# Substitutions in a nanobody against an anti-sigma factor antagonist

Target, an anti-sigma factor antagonist from Armatimonadota: MENLRIETTLRFLQSVPVLDVVGEIDIYTTPQFKEAVNSAIEEGGPAIIINMANVSYMDSSGFGTLLSATKRLRPMNGALYLVACNEAITRMLQITRLNTIFGVYETEDEAVTAAKEQQASSQAIATPS

Starting nanobody: QLQLVESGGGLVQAGGSLRLSCTASGSANSMGWFRQGPGKEREFVASIFVIDGETYYVDSVKGRFTISRDNAKNTLYLQMNSLKSEDTAVYYCAAIIIEDYELNYHWGKGTRVTVSS

A model of the two together, with the target as the first chain:
């Protein structure tokens, strides 16, 4: 069943997948959200950016999806990045300390920079001279 | 399942004080208080991160409310001083558990605080 309460679009910024999400992320929309996040990981991991600018609401099922994605990215030395979260979502990230698990930024450019620095650091460790 | 039992609500005059308590049956990563005023959505009030005691407050209660926790009793407190009529609400204890990359929110039944002018 199509859920019109959420729309997702996958695009790329400097080779990093960016998932644009519009609407509400809750128990009713989470299956579609989860499928979109998984596709973003498959298309371009190990880093993915979720653009939250047009997300009006996210409950525990949404945060749980992001945590599951982070768990999947971890073996790939990857990370999940959130950009442009609203005040309520930002507050929940702070009080849960999920802002220490996800990269949380105001802009896509900041998130891309962080993703590139993470990847460069991982490659430097794995290829000693 | 985690159980949260609130107490300490009641009727109080503006400028007065109340202390809310919430006893948890188990461990959580973060605990806090939310409130829901008449005709309003539930809003964040204060929280404490369990392992190191770091606290957060909504701006409207900073300096008036103090969140604390007794680790031995697994009990969360909210000391509410200088109460205002806009603090009238049902106050909910909340616990947030993150375990194996799963996030669970747990809520108490709430305790009513009424601030009269």

The site was largely helical. Target residues M92, I95, T96 and L98 formed a mostly nonpolar patch beside the loop residue R97, while the target stretch from S60 to R74 offered both hydrophobic and basic side chains. Numbering is sequential along each chain and follows no antibody scheme.

All structures and changes in binding were computed from modelled complexes, and none was measured. Each round was compared with the incumbent, the best design up to that point.

## The salt bridges and the contact with target T96

Round 1 changed binder D to G at position 100 and was predicted to diminish binding. D100 had formed a salt bridge with target K71, but the variant could not be placed reliably, so its contacts were unknown. Either the lost charge or the extra backbone freedom of glycine may have been responsible.

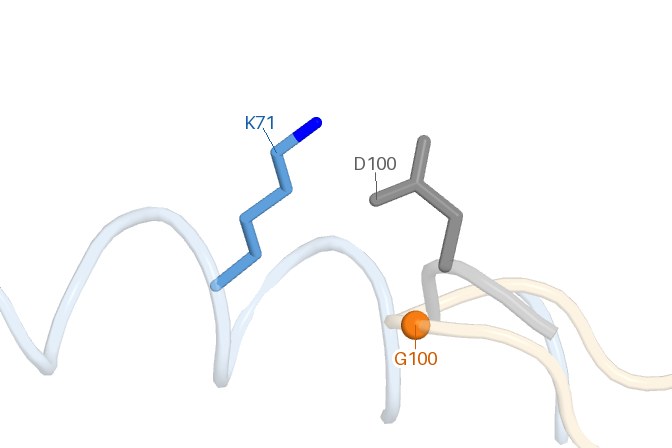
D to G at binder position 100 near target K71, with the old side chain gray, the new residue orange and target residues blue. In every panel, a dashed line is a polar contact in that particular model; the text follows the consensus of the predictions, so the two can differ.

In round 2, E to D at binder position 54 left predicted binding about the same. The shorter acid preserved the salt bridge with target R97, suggesting some latitude in reach. Binder Y101 and L103 lost their packing on target L67 and F63, respectively, at no evident cost. The substitution was not kept.

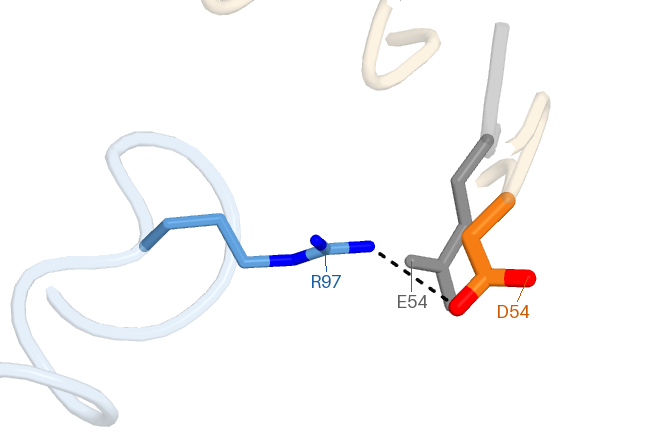
E to D at binder position 54, with target R97.

Round 3, I to L at binder position 96, was predicted to diminish binding. I96 had rested against target T96, whereas the leucine variant gave no trustworthy arrangement. Because these side chains match in size and differ in where they branch, shape was a plausible cause. The starting design remained the incumbent.

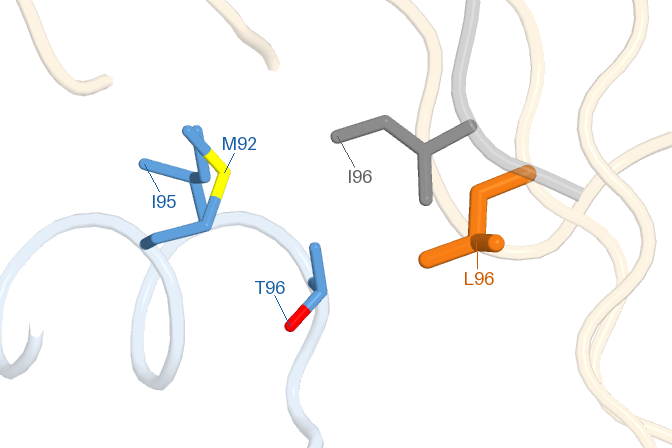
I to L at binder position 96, with target M92, I95 and T96.

## Packing around target R97, K71 and T96

Round 4 combined F to Y at binder position 49 with Y to W at position 101, and the pair was predicted to boost binding. Y49 lay against target R97 as phenylalanine had. Y101 had packed on target L67, K71 and R74 and hydrogen-bonded to R74; W101 covered T70, K71 and R74 without that bond.

Elsewhere, binder L103 exchanged target F63 for L67 and L98, and binder D100 lost its salt bridge. This round alone could not apportion the gain between the substitutions, and both entered the new incumbent.

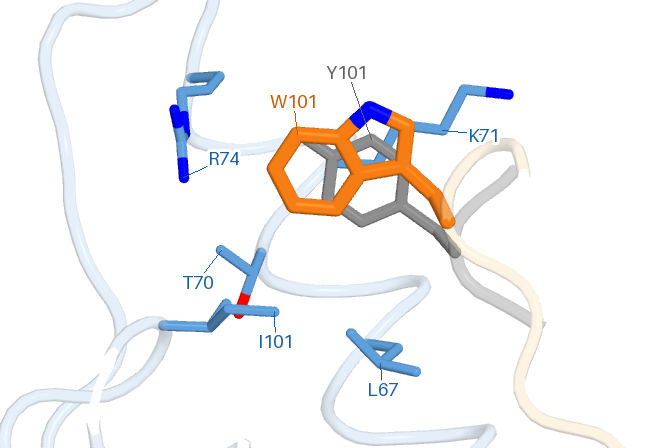
Y to W at binder position 101, with target L67, T70, K71 and R74.

Round 5 paired E to N at binder position 54 with W to Y at position 101, which was predicted to diminish binding. The neutral N54 only grazed target R97, giving up the salt bridge. Y101 kept the contacts of tryptophan and added target L67, while binder D100 regained its bridge to target K71 and binder L103 left target L98. The lost charge, the smaller ring or both could have accounted for the decline.

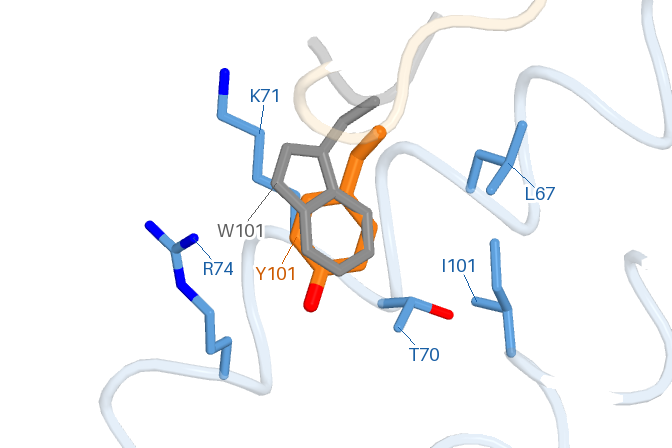
W to Y at binder position 101, with target L67, T70, K71 and R74.

Changing Y to Q at binder position 49, in round 6, was predicted to diminish binding. Glutamine still packed on target R97 and added hydrogen bonds to it and to the backbone of target I95, although binder L103 came away from target L67 and L98. An aromatic face may have suited the flat, charged end of arginine better than a flexible amide, whose hydrogen bonds must compete with water.

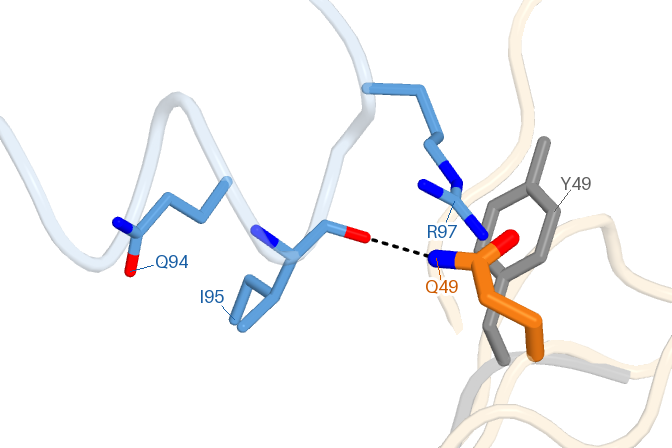
Y to Q at binder position 49, with target Q94, I95 and R97.

In round 7, W to N at binder position 101 was also predicted to diminish binding. Asparagine packed on and hydrogen-bonded to target S68 and K71 but no longer reached T70 or R74. Binder I96 gained target I95, and binder L103 traded target L67 for F63. The new polar bonds apparently could not replace the broad surface of the indole ring.

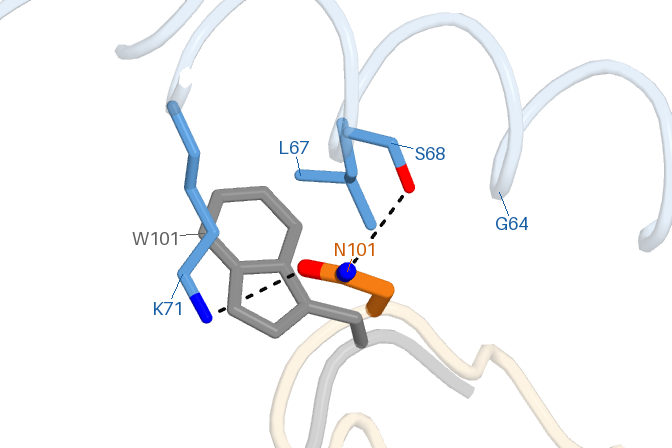
W to N at binder position 101, with target G64, L67, S68 and K71 and the old binder laid onto the new pose.

Round 8 introduced I to V at binder position 96, with no appreciable change in predicted binding. Valine maintained the packing on target T96. Like isoleucine, and unlike leucine, it branches at the beta carbon, which supported the idea that shape mattered here. The incumbent kept I96.

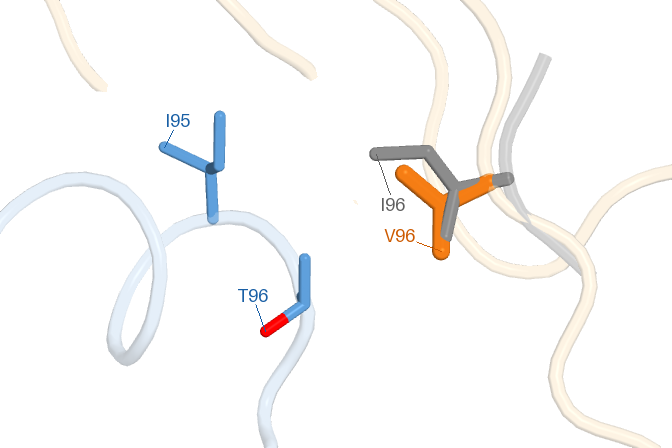
I to V at binder position 96, with target I95 and T96.

The substitution in round 9, W to F at binder position 101, was predicted to diminish binding. Phenylalanine touched target T70, K71 and R74, as tryptophan had, and also L67. Binder D100 recovered its salt bridge, while binder L103 lost target L98. These contacts did not clearly explain the decline, though a smaller ring may have covered the helix less fully. The round 4 design stayed in place.

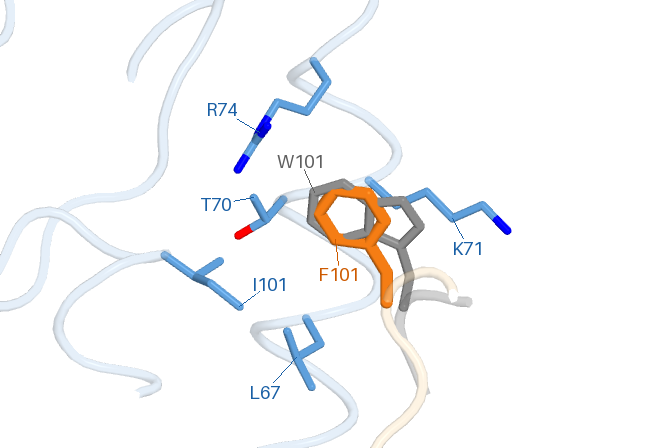
W to F at binder position 101, with target L67, T70, K71 and R74.

## The surfaces around target I95 and R74

Round 10 changed S to V at binder position 30 and was predicted to boost binding. Serine had hydrogen-bonded to the backbone of target I95, whereas valine merely brushed I95 and T96. Binder I98 also lost target L98, and binder L103 lost target L67. The contacts did not account for the gain, although valine may have been easier to shield from water beside this patch. V30 was carried forward.

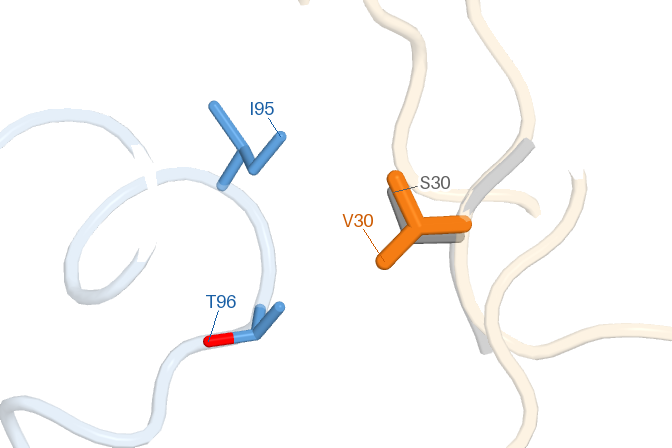
S to V at binder position 30, with target I95 and T96.

In round 11, W to Y at binder position 101, this time alone, was predicted to diminish binding. In the incumbent, W101 now spanned target L67, T70, K71 and R74; tyrosine lost T70 and gained a hydrogen bond to R74. Together with the phenylalanine and asparagine variants, this suggested that the large ring was worth more here than a polar bond. Tryptophan was retained.

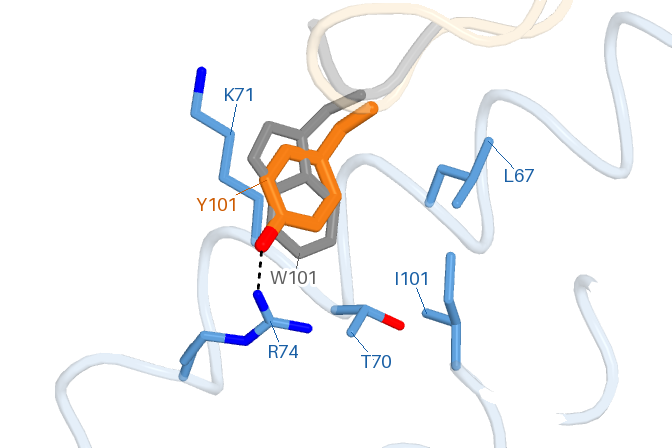
W to Y at binder position 101, beside target L67, T70, K71, R74 and I101.

Round 12, Y to F at binder position 56, left predicted binding essentially level. The ring stayed on target I95 and also met Q94, so the hydroxyl appeared dispensable. The incumbent kept Y56.

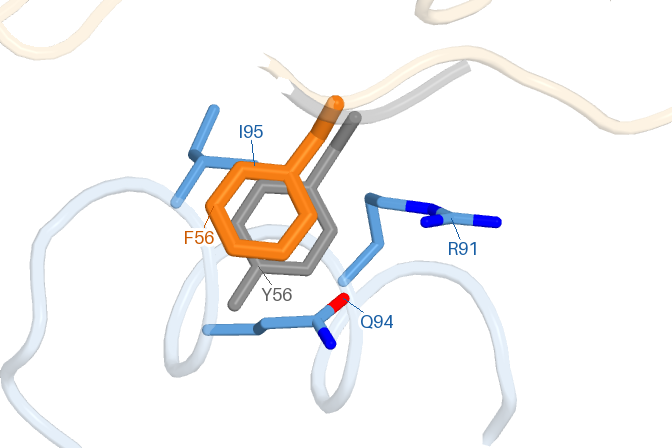
Y to F at binder position 56, with target R91, Q94 and I95.

Round 13 joined S to R at binder position 47 with Y to V at position 56 and was predicted to diminish binding sharply. Both original residues had packed on target I95, and the variant had no dependable pose. Arginine might have crowded the patch or repelled nearby target arginines, and valine might have left a gap, but the effects were not separated. Neither substitution was kept.

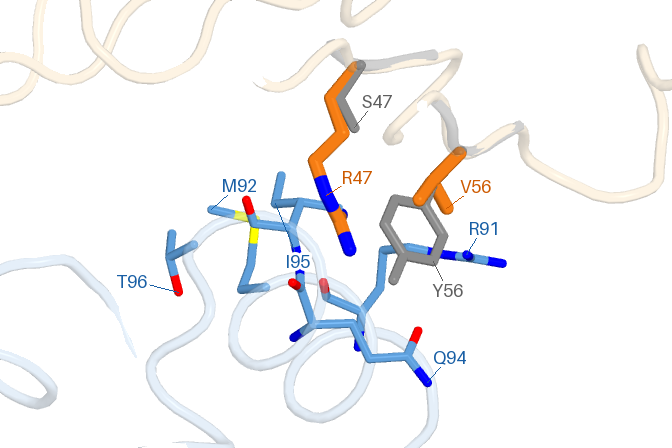
S to R at binder position 47 and Y to V at position 56, with target R91, Q94 and I95 and the variant laid onto the earlier design's pose.

## Target R97 and the contacts with S60 and M92

In round 14, D to F at binder position 52 was predicted to diminish binding greatly. D52 had shared target R97 with binder E54, each forming a salt bridge, and the variant could not be positioned with confidence. Removing a charge partner, adding a bulky hydrophobic ring or both probably disrupted this polar region. D52 stayed.

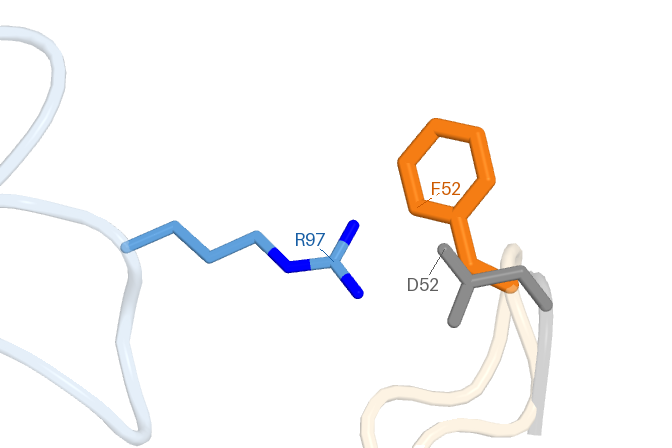
D to F at binder position 52, with target R97 and the variant laid onto the earlier design's pose.

Round 15 changed Y to Q at binder position 105 and was predicted to boost binding. Tyrosine had packed against target S60 and M92, whereas glutamine made only glancing contact with them, and binder L103 lost target L98. Reduced packing offered no direct explanation, though the ring may have fitted awkwardly. Q105 entered the incumbent.

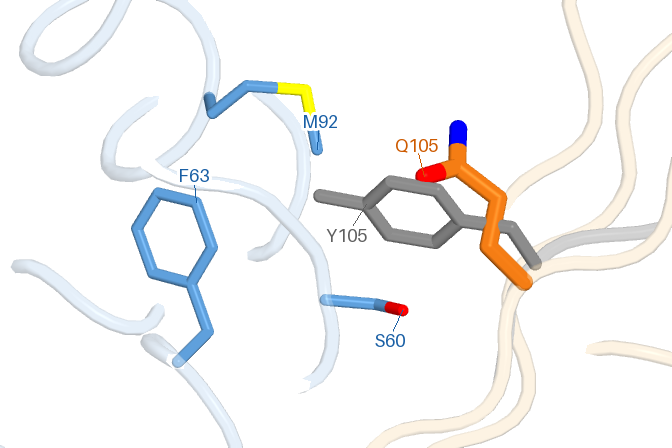
Y to Q at binder position 105, with target S60, F63 and M92.

## The whole interface

The best design overall came from round 15 and differed from the start by V30, Y49, W101 and Q105. Together these substitutions were predicted to boost binding greatly, and the interface was modelled with confidence.

Final nanobody: QLQLVESGGGLVQAGGSLRLSCTASGSANVMGWFRQGPGKEREFVASIYVIDGETYYVDSVKGRFTISRDNAKNTLYLQMNSLKSEDTAVYYCAAIIIEDWELNQHWGKGTRVTVSS

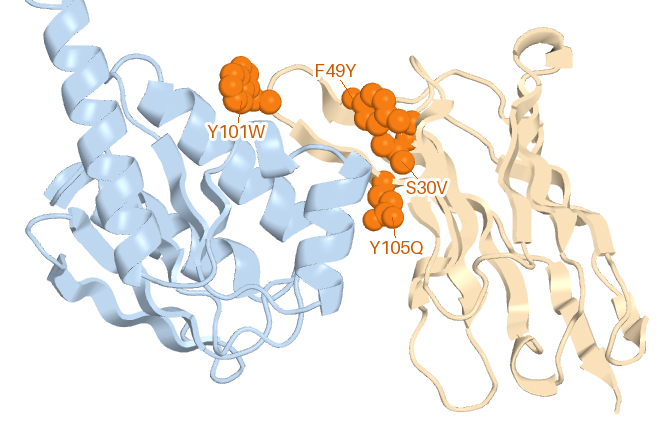
The final complex, with the target pale blue, the binder pale orange and the side chains that differ from the start as orange spheres.

The predictions favored a binder that surrounded target R97 with acids at positions 52 and 54 and an aromatic ring at 49, and that laid tryptophan at 101 across target L67, T70, K71 and R74. Either acid served at 54. Target I95 was enclosed by binder F44, S47 and a ring at 56, where tyrosine and phenylalanine were comparable. Target T96 met binder I98 and a beta-branched residue, isoleucine or valine, at 96, while binder L103 rested on target S60. Binder F44, I98 and L103 were never varied, so their requirements remained unknown. At the lightly touching binder positions 30 and 105, valine and glutamine were preferred to serine and tyrosine.

The binder changes to avoid, according to the predictions, were glycine at 100, leucine at 96, phenylalanine at 52, smaller residues at 101, and arginine at 47 combined with valine at 56. Trading the ring at 49 or 101 for a hydrogen-bonding amide was likewise disfavored, even though it added polar contacts.